Nanobody mutations against a general stress protein from Bacillaceae

Target, the general stress protein or one domain of it: MNIQQLQSQKDFEQALETNEQFFLLKHSLTCPISSTAKQAYERFAETTRTPTYILHVQEARDLSQQIANSHDVKHESPQILQFKDHEVVWHTSHWNITPDSLERADDQS

Starting nanobody, numbered sequentially rather than by an antibody scheme: QVQLQESGGGLVQPGGSLRLSCAASGSTFSIYGMGWYRQPPGKQREWVATISIAGTAYYADSVKGRFAISRDNAKNTVYLQMNDLKPEDTAVYYCNADSYSYESWGQGTQVTVSS

Backbone model:
């Protein structure tokens, strides 16, 4: 129950409406670095009180692209975005997705 | 930038089979996840299948058990074997290459399943 999957724009809009703050992982099914990042995110999700979401880029490509366009954040995968009050306040990608970087972002919000 | 060209589409009767091919050129093929998407008439593009760099295959529920994706890195080609075709499989099929922050699409190949 720690990580919830988004599949559509409607799912994403509901996450924005329900939460003042949340994290989103853009996960690629095809990339080894994305698997490592997902493991780090899963460990983070076990301890954080902040809601955690995931999308699978291949399954939710339109949503992934719409998020990048709407918030002016270049698409990366793997990529973490931190939302607060409907805005991206922090993001990171690839090898920078670690339990430490996630914990620091969570503490500073 | 990788360039993608689909082939193998056509007209087929329900229950029939087709194999789609997608040839890649330009960039290093082996660093891309590859996939197939389709756009049925009058509908949004939808995901069909994906194959990872390591060769792990993923499928949409609607095609699971009927379609098989594979890749041949030596030939820079990804395939979609489509068996037991149904009228609802009628669509333009697009090949997709995906790596980190980059994606590329082919021009599409038409598959029509009709009696």
């Amino acid at each position: 129950m720690n990580i919830q999957q988004l599949q559509s724009q409607k799912d994403f809009e509901q996450a924005l409406e329900t939460n003042e703050q949340f994290f989103l992982l853009k996960h690629s099914l095809t990339c080894p670095i994305s698997s490592t990042a997902k493991q780090a995110y899963e460990r983070f999700a076990e301890t954080t009180r902040t809601p955690t979401y995931i999308l699978h880029v291949q399954e939710a490509r339109d949503l992934s692209q719409q998020i990048a366009n709407s918030h002016d954040v270049k698409h990366e995968s793997p990529q973490i975005l931190q939302f607060k009050d409907h805005e991206v306040v922090w993001h990171t990608s690839h090898w920078n997705i670690t339990p430490d970087s996630l914990e620091r972002a969570d503490d500073q919000s | 930038q990788v360039q993608l060209q689909e082939s193998g589409g056509g007209l087929v009767q329900p229950g029939g089979s087709l194999r789609l091919s997608c040839a890649a050129s330009g960039s290093t093929f082996s660093i891309y996840g590859m996939g197939w998407y389709r756009q049925p008439p009058g509908k949004q593009r939808e995901w069909v299948a994906t194959i990872s760099i390591a060769g792990t295959a993923y499928y949409a529920d609607s095609v699971k058990g009927r379609f098989a994706i594979s890749r041949d890195n030596a030939k820079n080609t990804v395939y979609l074997q489509m068996n037991d075709l149904k009228p609802e499989d009628t669509a333009v099929y697009y090949c997709n290459a995906d790596s980190y922050s980059y994606e590329s699409w082919g021009q599409g190949t038409q598959v029509t399943v009709s009696s």

The site combined target loops (Ser28 to Pro32, Lys74 to Ser77, and His94) with helical residues including Ile33, Gln58, Arg61, Asp62 and Gln65. At the start, the binder's CDR2 lay against target Leu29, Thr30 and Gln58, while CDR3 reached from target Arg61 across to His94. The binder's framework also took part, through Tyr37, Arg45, Trp47 and Trp105.

All structures and binding outcomes here were predicted by computer, and none came from an assay. Each design was built from, and compared with, the best so far, called the working design.

1. S101W was predicted to be harmful. In CDR3, the binder's Ser101 had rested against target Glu76. With tryptophan there, the complex could not be modelled reliably, so crowding by the large indole ring was only a possible explanation.

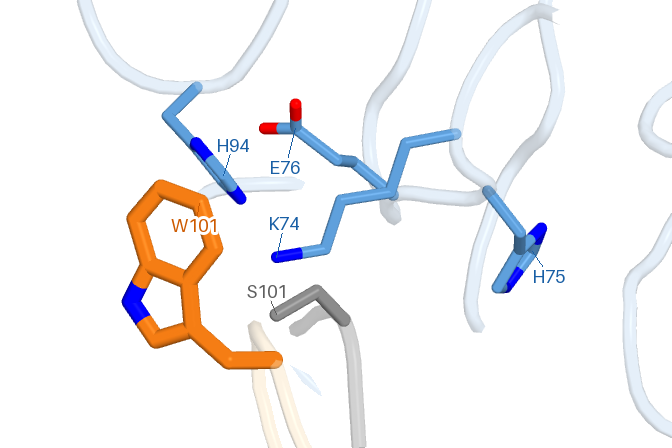
S101W near target Lys74, His75, Glu76 and His94, with the old side chain gray, the new one orange and target residues blue. Here and below, any dashes link polar atoms that lie close in one sampled model; a bond that most other predictions lack is treated as absent in the text.

2. A57P, D98E and S101D together came out behind in the prediction. The binder's Ala57 had made no lasting contact, but its Asp98 had hydrogen-bonded to target Gln58 and formed a salt bridge with Arg61. An aspartate at binder position 101 might have been repelled by target Glu76. No dependable pose emerged, and the blame could not be divided.

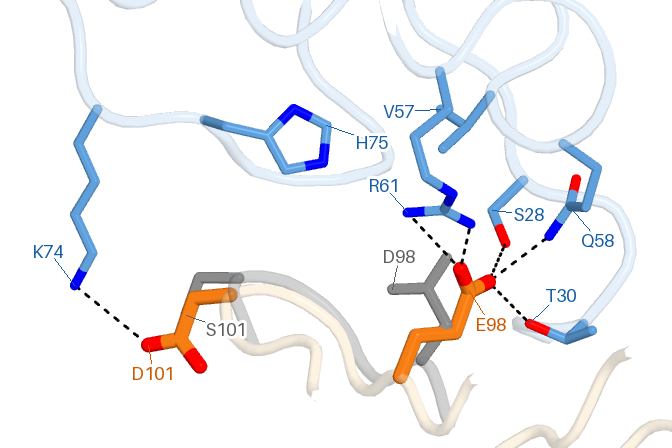
D98E and S101D with target Gln58, Arg61, Lys74 and His75.

3. The design with N96W, Y100H and S101Y was expected to be a weaker binder. The binder's Asn96 had only grazed target Arg61, whereas Tyr100 had packed against target Cys31, Ile33 and His94 and bonded through its backbone to Ser77. A smaller ring there, or added bulk nearby, could have disturbed CDR3, but the new pose was too uncertain to tell.

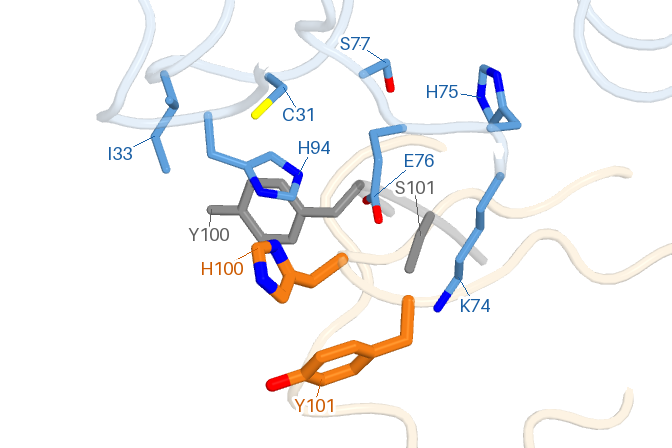
Y100H and S101Y laid onto the earlier pose, near target Cys31, Ile33, Glu76, Ser77 and His94.

4. The prediction put E103W behind the working design. The binder's Glu103, in CDR3, had lain against target Arg61 and formed a salt bridge with it. Tryptophan could not supply that charge, a plausible cost, although the model gave no trustworthy placement.

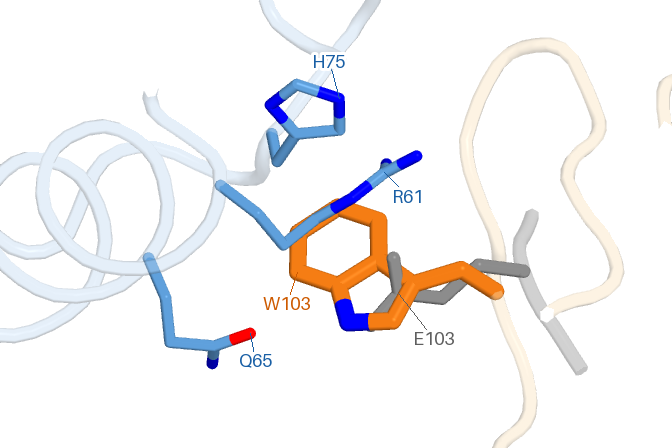
E103W beside target Arg61, Gln65 and His75.

5. Y58E, in CDR2, was predicted to be harmful. The binder's Tyr58 had packed against target Leu29, and the variant had no well-defined pose. A charged carboxylate was presumably a poor substitute for an aromatic ring beside leucine.

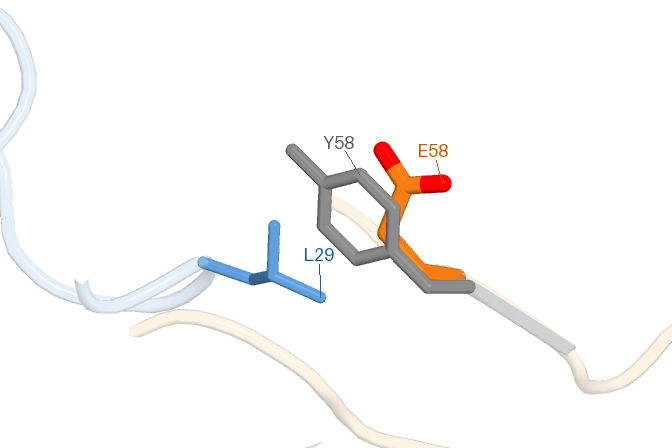
Y58E next to target Leu29.

6. I51S, N96E and E103W came out about level in the prediction, and the working design was retained. The binder's Ser51 lost isoleucine's faint contact with target Thr30. Its Glu96 formed a salt bridge with target Arg61, while Trp103 packed against Arg61, Gln65 and His75. Since E103W alone had fallen behind, the new acid may have replaced the lost charge, though I51S was not tested separately.

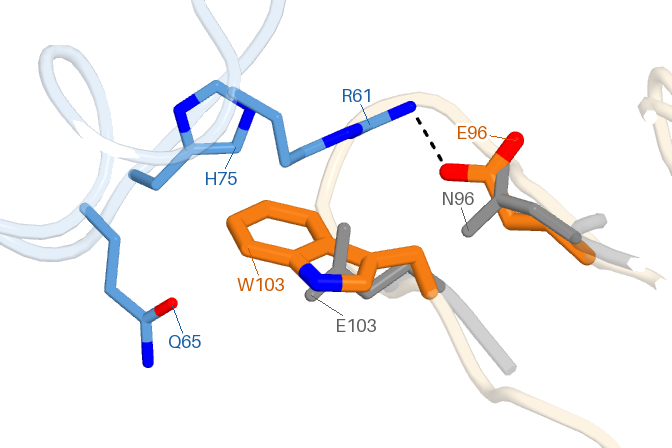
E103W and N96E around target Arg61, Gln65 and His75.

7. With T50D, the nanobody was expected to be a much weaker binder. Its Thr50, in CDR2, had packed against target Gln58. No reliable pose remained, perhaps because aspartate put a charge where it would be shielded from water without an opposite charge to pair with.

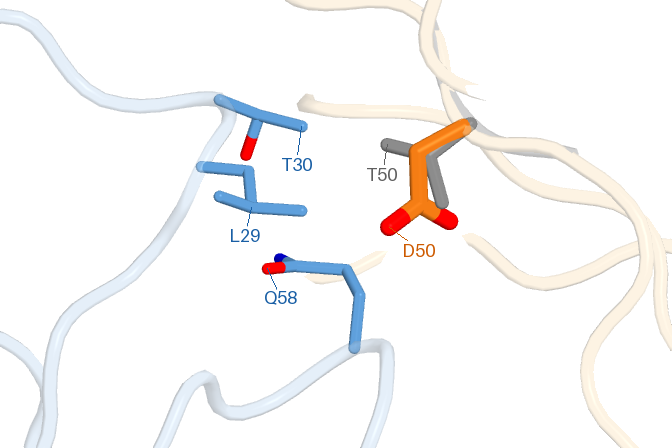
T50D laid onto the earlier pose, near target Leu29, Thr30 and Gln58.

8. T50S was predicted to be helpful and entered the working design. The binder's Ser50 only brushed target Thr30 and Gln58, so extra contact did not account for the gain. Taken with the aspartate result, this suggested that the position suited a small, neutral side chain.

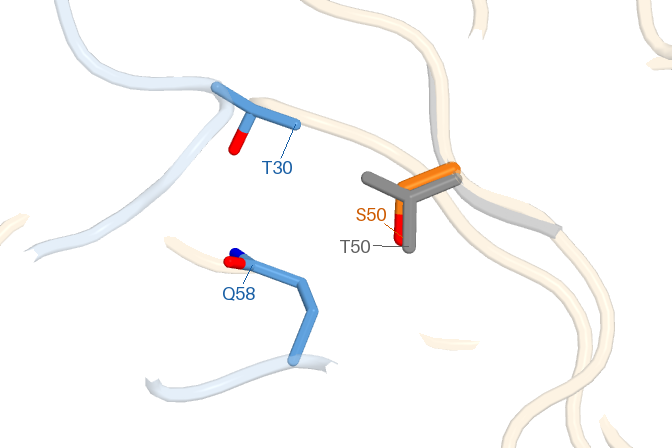
T50S with target Thr30 and Gln58.

9. I53L came out ahead in the prediction and was carried forward with T50S. In CDR2, the binder's Ile53 had grazed target Thr30 and Pro32, while leucine made no lasting contact. Elsewhere, the binder's Tyr32 gained packing on target Ser28 and Thr30 and a hydrogen bond to Ser28, and Tyr100 lost one backbone hydrogen bond to target Ser77. The benefit was probably indirect, perhaps from letting CDR1 settle against the target loop.

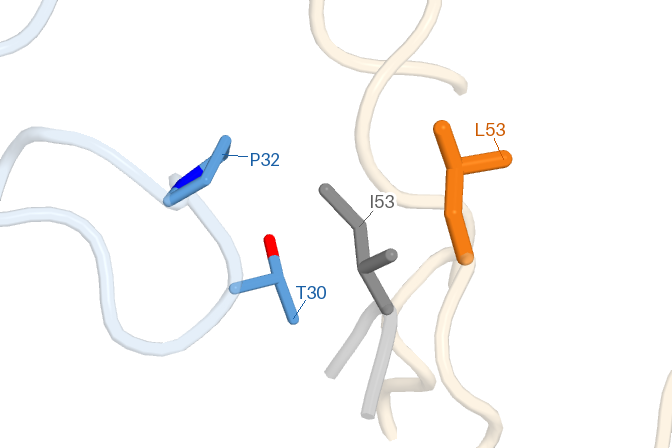
I53L near target Thr30 and Pro32.

10. Y100D was expected to give a weaker binder. In the working design, the binder's Tyr100 had packed against target Cys31, Pro32, Ile33 and His94, with backbone hydrogen bonds to Ser77 and His94. Aspartate only skimmed target Glu76, Ser77 and His94. A short, charged side chain apparently could not cover this largely nonpolar patch.

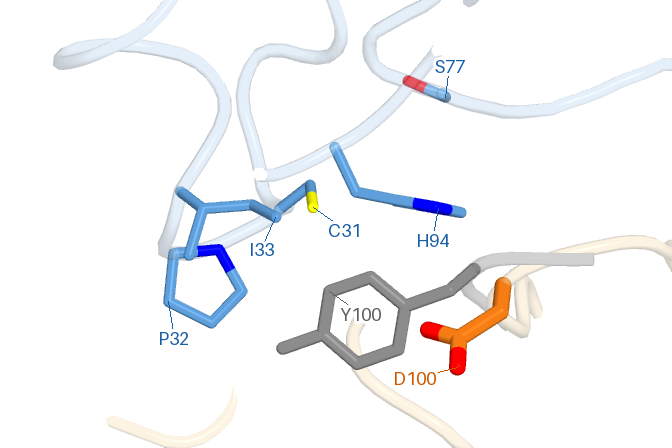
Y100D facing target Cys31, Pro32, Ile33, Ser77 and His94.

11. N96P was predicted to be very harmful. The binder's Asn96 had hardly touched target Arg61, so lost contact explained little. Proline lacks an amide hydrogen and restricts the backbone, which may have distorted the base of CDR3, but there was no dependable pose to check.

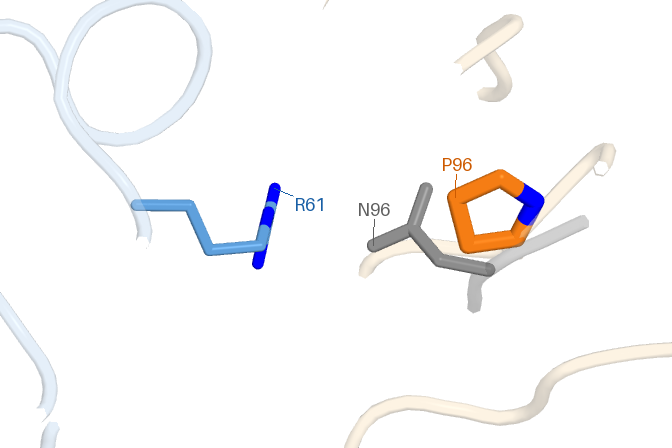
N96P near target Arg61.

12. S52L, Y58R and Y100S fell far behind in the prediction. The binder's Ser52 had packed on target Thr30, and its Tyr58 had packed on target Leu29 and Thr30 and hydrogen-bonded to the Leu29 backbone. Removing the rings of both Tyr58 and Tyr100 was a likely cause, though no mutation was isolated and the new placement was uncertain.

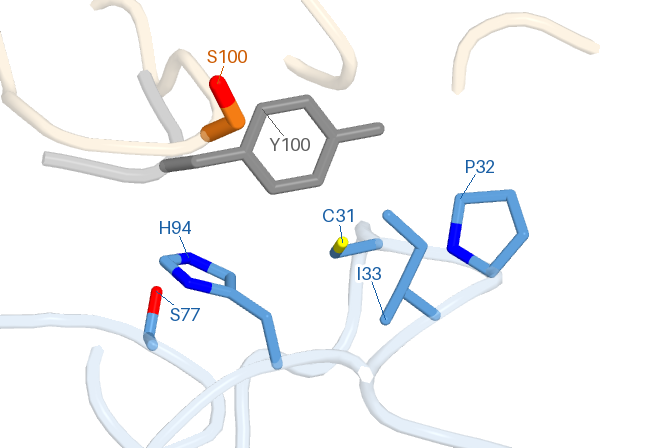
Y100S with target Cys31, Pro32, Ile33, Ser77 and His94.

13. Combining S50T, L53I and D98E was expected to make a much weaker binder. The first two undid the accepted mutations, leaving the starting sequence with only D98E, which lengthened an acid paired with target Arg61. Unlike the starting nanobody, this design had no reliable pose, suggesting that the extra methylene carried a cost of its own.

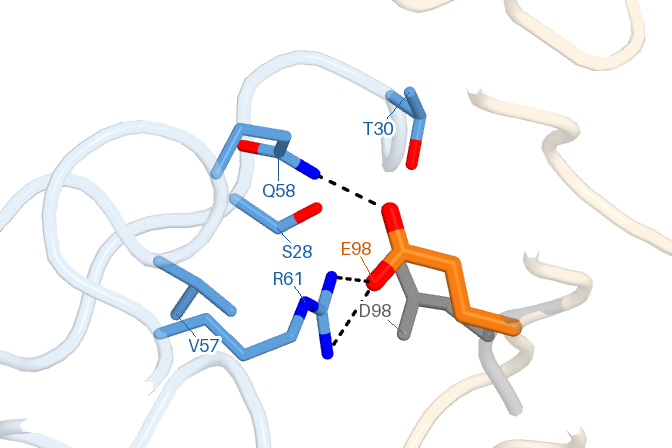
D98E among target Ser28, Thr30, Val57, Gln58 and Arg61.

14. Y32M, in CDR1, was predicted to be harmful. The binder's Tyr32 had packed against target Ser28, Thr30, Cys31, Pro32 and Ser77 and hydrogen-bonded to both serines. Methionine held no lasting contact, and the binder's Tyr100 also lost its packing on target Pro32. A flexible chain seemed unable to replace the flat ring.

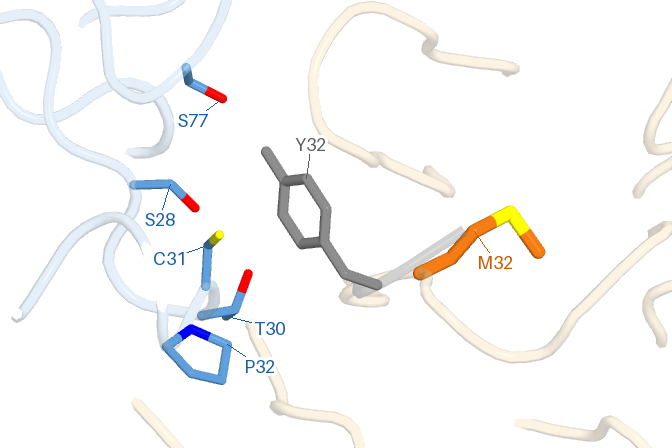
Y32M by target Ser28, Thr30, Cys31, Pro32 and Ser77.

15. Y32Q, G33A and S99N came out behind in the prediction. The binder's Gln32 kept none of tyrosine's contacts, and Asn99 lost serine's light touch on target Ser77, although Ala33 packed on target Thr30. The binder's Tyr100 gained hydrogen bonds to target Thr30 but left Pro32 and Ile33. Loss of the ring at binder position 32 was again a plausible, though unisolated, cause.

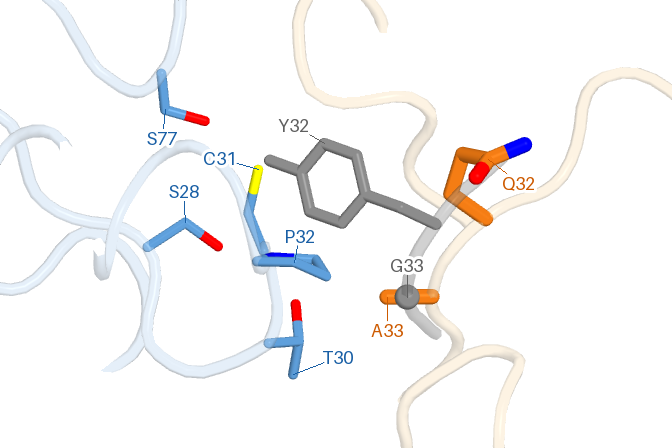
Y32Q and G33A with target Ser28, Thr30, Cys31, Pro32 and Ser77.

16. The set I51V, D98E and E103Q was predicted to be very harmful. The binder's Val51 grazed target Thr30 as isoleucine had, and Glu98 kept the salt bridge to target Arg61 while adding hydrogen bonds to Ser28 and Gln58. However, the binder's Gln103 only hydrogen-bonded to target Arg61, losing glutamate's salt bridge and its contacts with Gln65. The binder's Tyr32 also lost its hold on target Ser28 and Thr30. These losses apparently outweighed the new bonds.

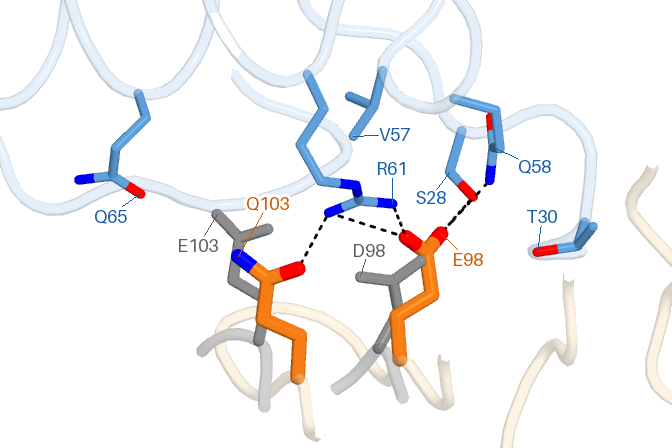
D98E and E103Q with target Ser28, Gln58, Arg61 and Gln65.

17. Y100G left the nanobody a weaker binder in the prediction. Glycine preserved the backbone hydrogen bond with target Ser77 but none of the ring's packing, and the binder's Tyr32 lost contact with target Ser28 and Thr30. The backbone bond alone was evidently insufficient, and the two rings may have supported each other.

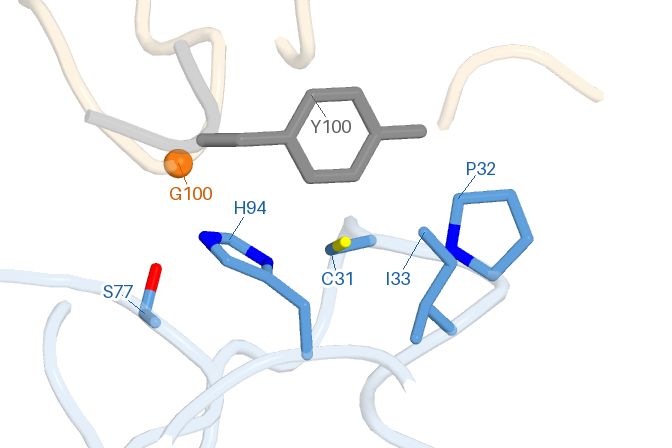
Y100G opposite target Cys31, Pro32, Ile33, Ser77 and His94.

18. F29S, Y32F and S52E came out ahead in the prediction and were all kept. Binder position 29 made no lasting contact before or after, and Glu52 packed on target Thr30 as serine had. The binder's Phe32 gave up tyrosine's hydrogen bonds and its contact with target Ser28, but still packed on Thr30, Cys31, Pro32 and Ser77. The hydroxyl thus seemed dispensable, although the contacts did not explain the gain and no single mutation could be credited.

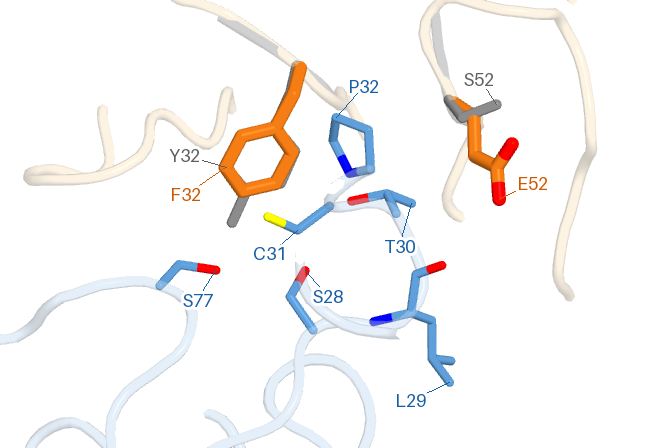
Y32F and S52E with target Leu29, Thr30, Cys31, Pro32 and Ser77.

The best design carried F29S, Y32F, T50S, S52E and I53L. It was expected to be a much stronger binder than the starting nanobody, and its interface was modelled with confidence.

Final sequence: QVQLQESGGGLVQPGGSLRLSCAASGSTSSIFGMGWYRQPPGKQREWVASIELAGTAYYADSVKGRFAISRDNAKNTVYLQMNDLKPEDTAVYYCNADSYSYESWGQGTQVTVSS

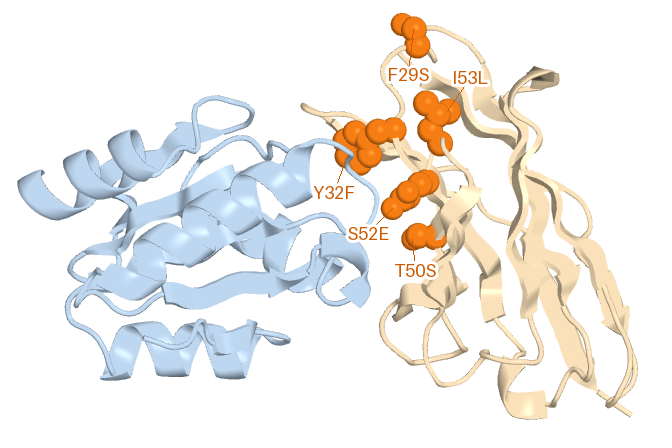
The final complex, with the target pale blue, the binder pale orange and side chains that differ from the start as orange spheres.

Overall, the predictions favored aromatic rings along the target's Leu29 to Ile33 stretch. Binder position 100 did best as tyrosine, covering target Cys31, Pro32, Ile33 and His94 while its backbone bonded to Ser77. Binder position 32 accommodated tyrosine or phenylalanine against the same loop, and Tyr58 covered target Leu29 and Thr30. Every design that replaced one of these with a nonaromatic residue fell behind.

Around target Arg61, the predictions favored acids: aspartate at binder position 98 and glutamate at 103, with an acid at 96 as a possible substitute for the latter. The binder's framework Tyr37, Arg45, Trp47 and Trp105 completed the contact with the target's Gln58 to Gln65 stretch, but were never varied.

In CDR2, the predictions preferred a small, neutral serine at binder position 50 and leucine at 53, although neither made substantial contact. They argued against aspartate at 50, proline at 96 and tryptophan at 101, and, less directly, against lengthening Asp98 to glutamate or removing the charge at 103 without replacing it.